# Nanobody substitutions against a Pseudomonas DUF3509 protein

Target, a DUF3509 domain-containing protein from Pseudomonas: MSTPLSADAASKILVDAFQPLGCVVSSGADGHDLALGVVDAQGKTLYTEEQLGEADYADPLRLAGYIGTVRSELESRGQTLDSWQMPFITDPDALPPPVFN

Starting nanobody, numbered sequentially along its chain: EVQLVESGGGVVQPGGSLRLSCAASGFTEKSPVMYWYRQAAGIERELIASIFGNLQAYYVDSVKGRFTISRDNSENTMYLQMNSLRAEDTGLYYCAADDRPGFFYAGDDDFLYWGQGTLVTVSS

Backbone model:
Amino acid sequence: MSTPLSADAASKILVDAFQPLGCVVSSGADGHDLALGVVDAQGKTLYTEEQLGEADYADPLRLAGYIGTVRSELESRGQTLDSWQMPFITDPDALPPPVFN
Amino acid sequence: EVQLVESGGGVVQPGGSLRLSCAASGFTEKSPVMYWYRQAAGIERELIASIFGNLQAYYVDSVKGRFTISRDNSENTMYLQMNSLRAEDTGLYYCAADDRPGFFYAGDDDFLYWGQGTLVTVSS
């Protein structure tokens, strides 16, 4: 059994996952979904997701897979991203770190 | 067909405020990415702010802290609240929208829809 990520924890992970590109993250009015956008240094939007649900962000393995998918697509479209790894979880039952580099 | 109609421009003294509106219709996306651009005389049109859904994704440094972009989700209307206006803010202000789903290429302005512009003049 793994510890689910809160919206706040998932948001912090997402904000850092697409460096050097900018990433903004917000929660919905009732706190159930996350919305995010990835932007370049000139402010042009590269990717948006308006409804990332708790089922997708609370499970660290699913969140890491989602981030990896978005990173791969951004790179295929000509972006260069810094290396990124899903943050280490100290719970022995936690998911292994993702490998995206 | 996507249509964008700006309003709210006018003449204002330095230090004053204006609120621009962009009424949008005809989108196939529920929440297209929307932008405010401005064009001063002799200068290329510049991106100054962007928004998607309720996320304020970008402000150019020269307006950060003074301008606020927002969107009324129920009305397909985008706003730009402009405070502490300066003479340098004078120009033609355009809203623009990208009605494509998902991922975008940087610098791909050929797919943007444009409004007609609304004039903002900041002078004594």
């Amino acid at each position: 059994m793994s510890t689910p990520l809160s919206a706040d924890a998932a948001s912090k992970i997402l904000v850092d996952a697409f460096q050097p590109l900018g990433c903004v993250v917000s929660s919905g009015a009732d706190g159930h979904d996350l919305a995010l956008g990835v932007v370049d240094a000139q402010g042009k939007t590269l990717y948006t997701e308006e409804q990332l649900g708790e089922a997708d962000y609370a499970d660290p393995l699913r969140l890491a897979g989602y981030i990896g998918t978005v990173r791969s697509e951004l790179e295929s479209r000509g972006q260069t991203l810094d290396s990124w790894q899903m943050p280490f979880i100290t719970d022995p039952d936690a998911l292994p770190p993702p490998v995206f580099n | 067909e996507v249509q964008l109609v700006e309003s709210g421009g006018g003449v204002v003294q330095p230090g004053g405020s204006l609120r621009l509106s962009c009424a949008a219709s005809g989108f196939t996306e529920k929440s297209p990415v929307m932008y405010w651009y401005r064009q001063a005389a002799g200068i290329e049109r510049e991106l100054i702010a962007s928004i998607f859904g309720n996320l304020q994704a970008y402000y150019v440094d020269s307006v950060k802290g003074r301008f606020t972009i927002s969107r009324d989700n129920s009305e397909n209307t985008m706003y730009l609240q402009m405070n502490s206006l300066r003479a340098e803010d004078t120009g033609l202000y355009y809203c623009a929208a990208d009605d494509r789903p998902g991922f975008f290429y940087a610098g791909d302005d050929d797919f943007l829809y444009w409004g007609q512009g609304t004039l903002v003049t900041v002078s004594s």

All structures and outcomes here were computed predictions, not measurements, and real binding may differ.

## Round 1

Our model estimated that A to K at position 57 (CDR2) with Y to V at position 105 (CDR3) diminished binding. Neither design had a reliable pose, so contacts offered no explanation. The starting nanobody remained the template, the best design so far.

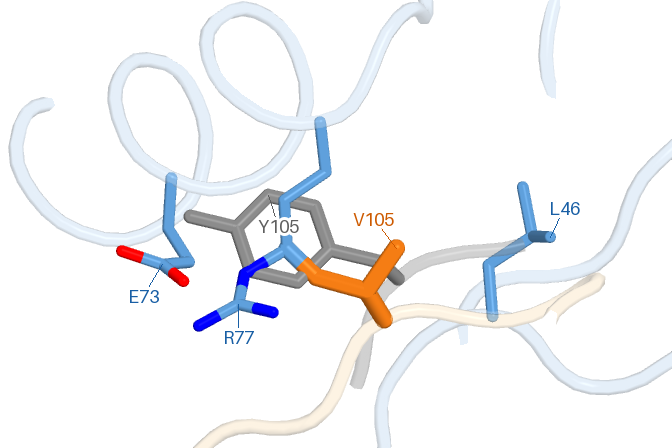
Y to V at position 105, overlaid near target L46, E73 and R77, with the old side chain gray, the new one orange and target residues blue. In every panel, a dashed line is a polar contact in that particular model; only those that persist from model to model count as bonds in the text.

## Round 2

With L to D at position 55 (CDR2), G to D at position 102 and G to M at position 107 (both CDR3), predicted binding went down. The binder's placement was still too uncertain to suggest why, and the template stood.

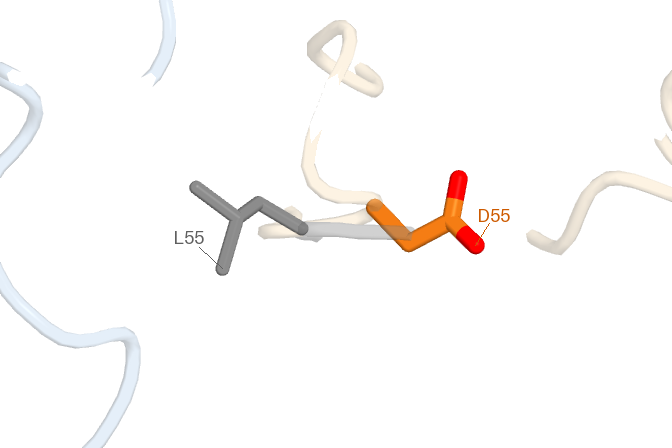
L to D at position 55, overlaid, with no target residue near enough to draw.

## Round 3

Carrying Y to Q at position 35 (CDR1), N to G at position 54 (CDR2) and Y to R at position 105, the modelled complex appeared less stable than the template's. Again there was no dependable pose to interpret, and nothing was kept.

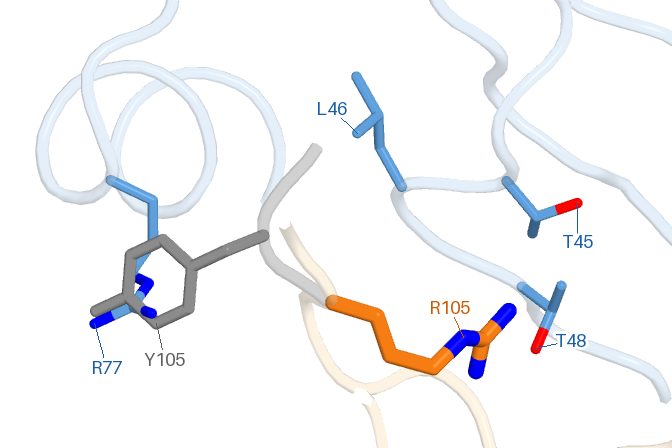
Y to R at position 105, beside target T45, L46, T48 and R77.

## Round 4

In terms of predicted binding, Q to L at position 56 (CDR2) with F to K at position 103 (CDR3) made the binder far superior to the template.

A well-defined pose emerged. Binder L56 lay against target V24, V25, S26, A35 and L36, a largely nonpolar strand surface suited to leucine. Binder K103 rested on target Y47 and E49, formed a salt bridge with E49 and made a backbone-to-backbone hydrogen bond with T48. Lysine offered a charge that phenylalanine lacked, although neither substitution was tested alone. This variant became the template.

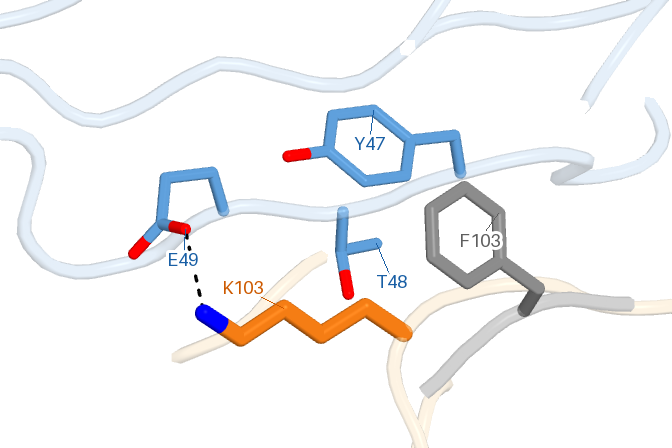
F to K at position 103, overlaid near target Y47, T48 and E49.

## Round 5

The variant with Y to K at position 35 and G to T at position 107 was predicted to associate far less readily than the template.

Binder Y35 had leaned on target K44 and hydrogen-bonded to T45, while binder G107 had grazed target D40, K44 and L46. The variant could not be placed reliably and was dropped. A lysine near target K44 may have been repelled, or threonine may have crowded the loop.

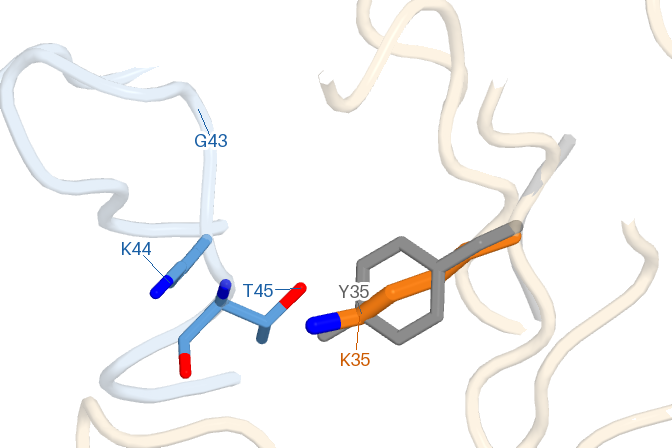
Y to K at position 35, beside target G43, K44 and T45.

## Round 6

Assessed with S to H at position 31 (CDR1) and F to I at position 104 (CDR3), the binder underperformed the template in the prediction.

Binder H31 hydrogen-bonded to target E50, which serine had only brushed. However, binder F104 had reached target Y47 and the helix residues V70, E73, L74 and R77, whereas isoleucine missed V70 and L74. Binder Y35 also lost a hydrogen bond to target T45. These losses plausibly outweighed the gain, and the template stayed.

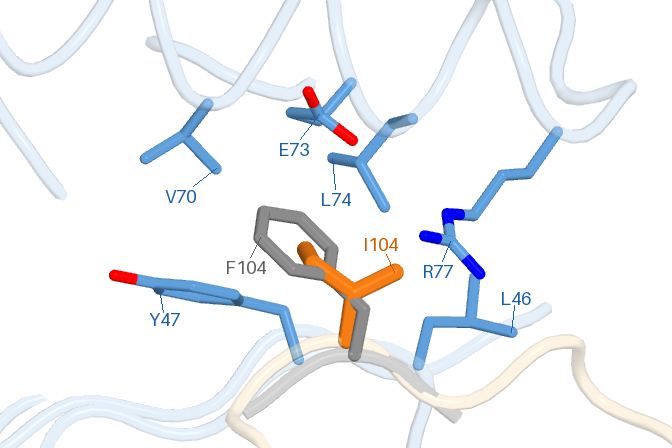
F to I at position 104, among target Y47, V70, E73, L74 and R77.

## Round 7

Our model estimated that L to I at position 55, L to P at position 56 and K to G at position 103 greatly diminished binding.

Binder residue 55 shifted from target G28 to V24 and L36, while proline reduced leucine's broad contact to a slight touch on target V24. Binder G103 kept the backbone bond to target T48 but had no side chain to cover Y47 or pair with E49. Backbone pairing alone seemed insufficient, and the variant was set aside.

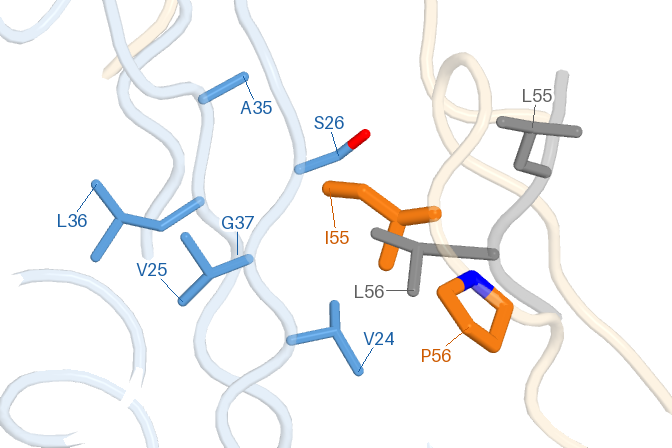
L to I at position 55 and L to P at position 56, overlaid near target V24, V25, S26 and L36.

## Round 8

With Y to S at position 105 and G to E at position 107, predicted binding went down sharply.

Binder Y105 had lain against target T45 and L46, pairing with the L46 backbone. The variant had no trustworthy pose. Losing the ring may have loosened that pairing, though the glutamate could also have contributed. The template was unchanged.

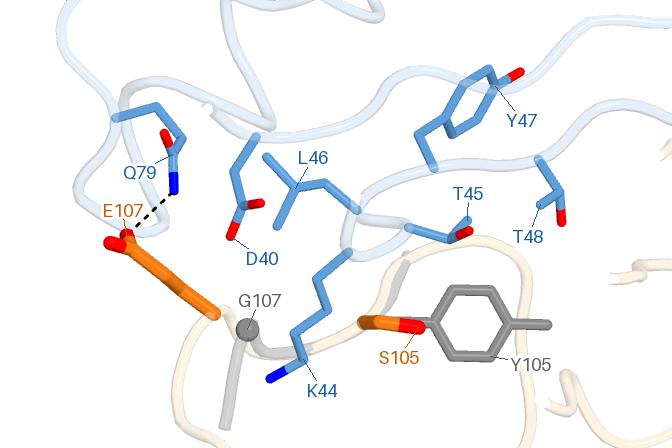
Y to S at position 105 and G to E at position 107, near target D40, K44, T45 and L46.

## Round 9

Carrying A to L at position 57 and A to D at position 106 (CDR3), the modelled complex appeared far more stable than the template's.

Binder A57 had scarcely reached target V24, whereas leucine settled against G37 and T45, perhaps filling space that alanine left empty. Binder D106 made no lasting contact, where alanine had skimmed target T45. Elsewhere, binder S31 gained a hydrogen bond to target E50, binder F52 exchanged target V39 and T45 for E49 and E50, and binder Y35 lost its bond to the target T45 backbone. The benefit may have come from this wider adjustment. Both substitutions entered the template.

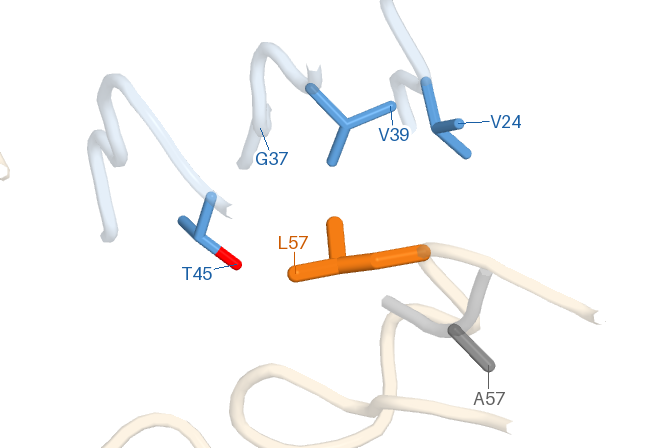
A to L at position 57, beside target V24, G37, V39 and T45.

## Round 10

In terms of predicted binding, Y to R at position 35, K to Q at position 103 and D to G at position 109 (CDR3) made the binder far inferior to the template.

Binder R35 preserved the hydrogen bond to target T45. Binder Q103 retained only its backbone bond to target T48, giving up Y47 and the E49 salt bridge, and binder G109 lost aspartate's bridge to target K44. Removing two charge pairs probably hurt, and nothing was carried forward.

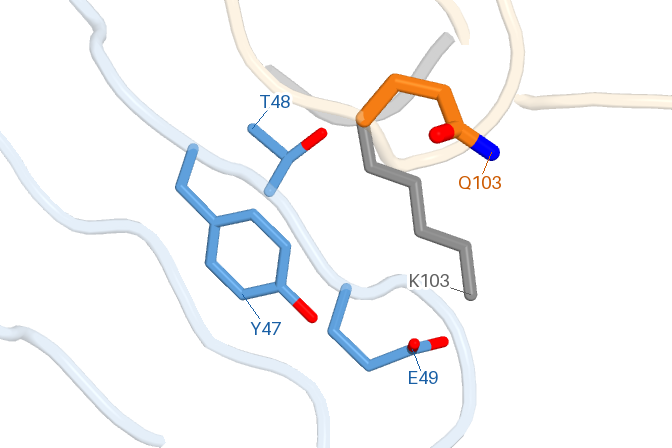
K to Q at position 103, beside target Y47, T48 and E49.

## Round 11

The variant with L to N at position 57 and F to S at position 104 was expected to associate far less readily than the template.

Binder L57 had covered target G37 and T45, and binder F104 had spanned target Y47 and the helix. With polar residues at both positions, the pose became uncertain, possibly for want of hydrophobic contact. The template was retained.

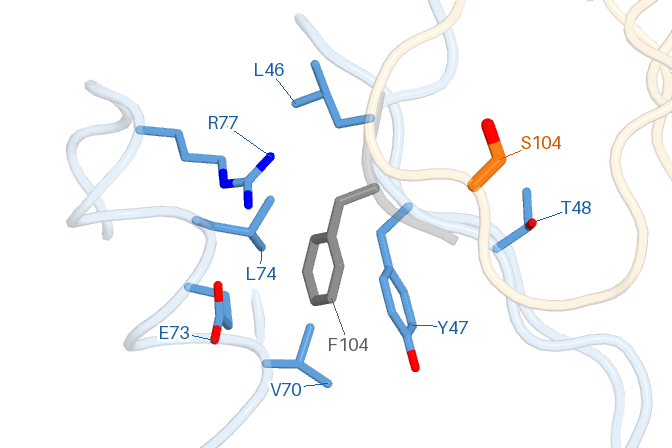
F to S at position 104, among target Y47, V70, E73, L74 and R77.

## Round 12

Assessed with F to S at position 52 and Y to Q at position 58 (both CDR2), the binder fell far below the template in predicted binding.

Binder F52 had pressed against target T48, E49 and E50, while serine hardly reached T48 and E50. Binder Q58 kept target G43 but lost Q42. Binder L55 and Y105 also lost target V24 and T48, respectively, suggesting that one or both rings supported other contacts. The variant was discarded.

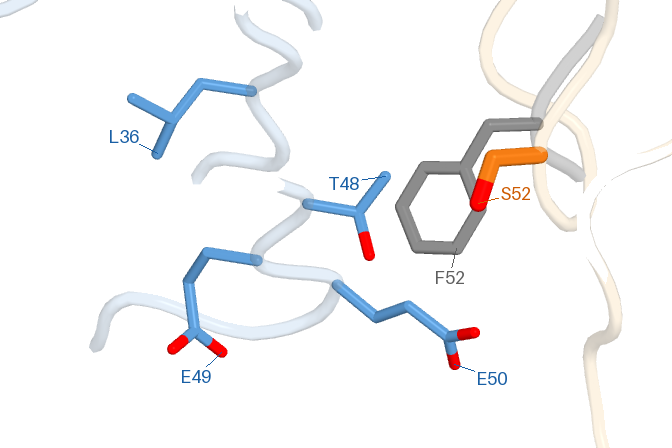
F to S at position 52, near target L36, T48, E49 and E50.

## Round 13

Our model estimated that Y to N at position 58 with Y to F at position 105 diminished binding.

Binder N58 only brushed target V24, V39 and G43, where tyrosine had rested on Q42 and G43. Binder F105 held on to target T45 and L46 but lost Y47 and T48, including the T48 hydrogen bond. That hinted at a role for the hydroxyl, although CDR1 and CDR2 contacts shifted too. The template stood.

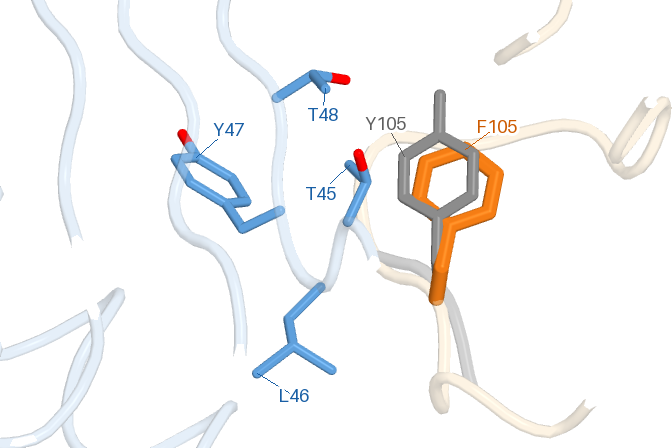
Y to F at position 105, beside target T45, L46, Y47 and T48.

## Round 14

With S to H at position 31 and Y to R at position 35, computed binding dropped steeply.

Binder S31 and Y35 had hydrogen-bonded to target E50 and T45, respectively. The variant lacked a reliable pose, although each replacement had made the corresponding bond in an earlier round, so contacts did not readily explain the loss. Neither was kept.

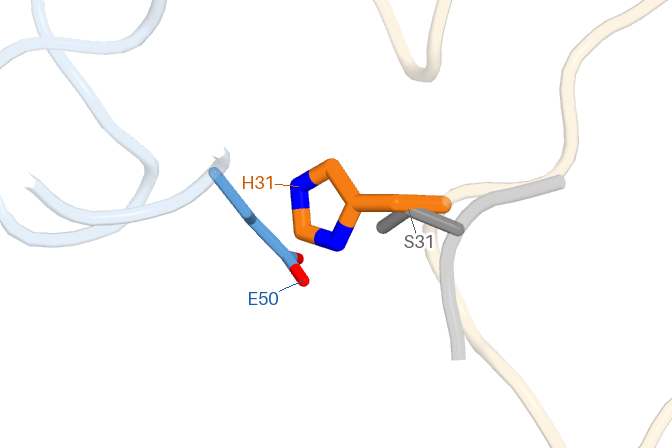
S to H at position 31, laid onto the template's pose near target E50.

## Round 15

Carrying S to K at position 31, L to V at position 55 and F to N at position 104, the modelled complex appeared less stable than the template's.

Binder K31 replaced the hydrogen bond to target E50 with a salt bridge, and binder V55 kept target V24 while trading L36 for A35. Of phenylalanine's partners, binder N104 retained only target R77, and binder Y105 lost its bond to target T48. The new charge pair apparently could not compensate, and the template stayed.

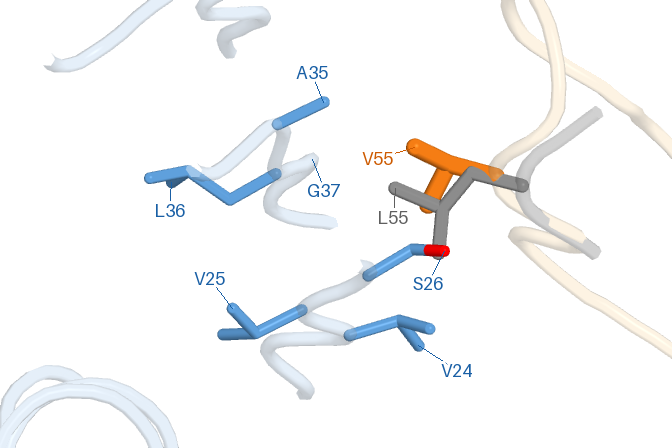
L to V at position 55, near target V24, A35 and L36.

## Round 16

In terms of predicted binding, L to Q at position 56, G to T at position 102 and G to D at position 107 made the binder superior to the template.

Binder L56 by now only grazed target V24, as did the restored glutamine, and binder residue 102 made no steady contact before or after. Binder D107 formed a salt bridge with target K44 in place of glycine's backbone hydrogen bond. Binder K30 also gained target E50, while binder V33 lost target T45. The bridge was a plausible contributor, but it was not isolated, and glutamate at position 107 had accompanied a large loss in round 8. All three substitutions were kept.

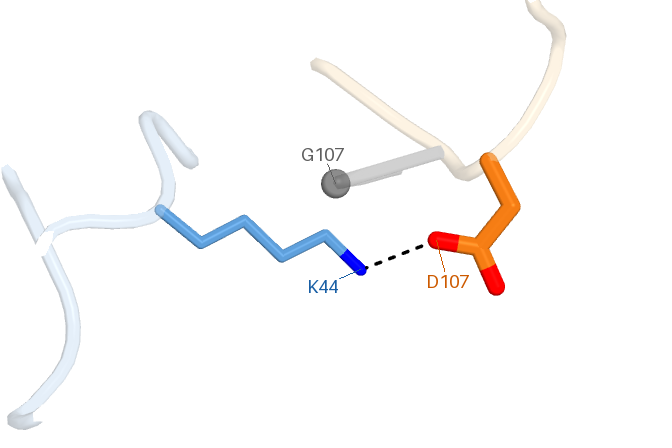
G to D at position 107, overlaid near target K44.

## What the predictions favored

The round 16 design was best overall, with a confident interface and far better predicted binding than the start. It differed from the start by L57, T102, K103, D106 and D107.

Final nanobody: EVQLVESGGGVVQPGGSLRLSCAASGFTEKSPVMYWYRQAAGIERELIASIFGNLQLYYVDSVKGRFTISRDNSENTMYLQMNSLRAEDTGLYYCAADDRPTKFYDDDDDFLYWGQGTLVTVSS

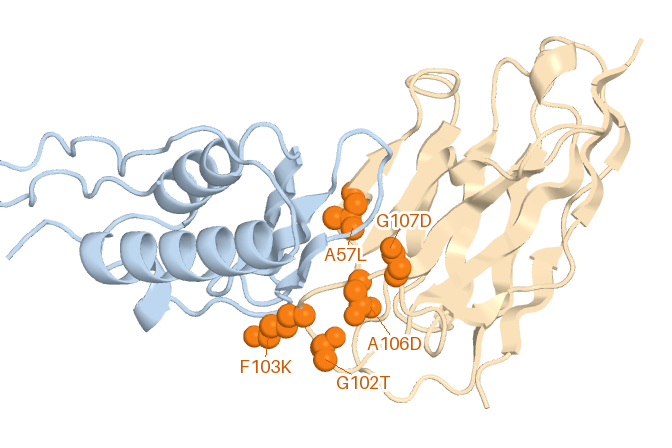
The final complex, with the target pale blue, the binder pale orange and side chains that differ from the start as orange spheres.

Because substitutions always came in groups, preferences at single positions remained inferences. In CDR3, the predictions favored backbone pairing with target L46 and T48, supported by three binder side chains: lysine at 103 for target E49, phenylalanine at 104 for target Y47 and the helix, and tyrosine at 105 for target T45, L46 and T48. Aspartate at binder position 107 complemented target K44.

In CDR2, they favored leucines at 55 and 57 against the target's nonpolar strand surface, with aromatic rings at 52 and 58. In CDR1, binder S31 and Y35 supplied hydrogen bonds to target E50 and T45.

The binder changes to avoid, by these predictions, were a positive charge at 35, loss of charge at 103 or 109, and smaller replacements for the aromatic residues at 52, 58, 104 and 105.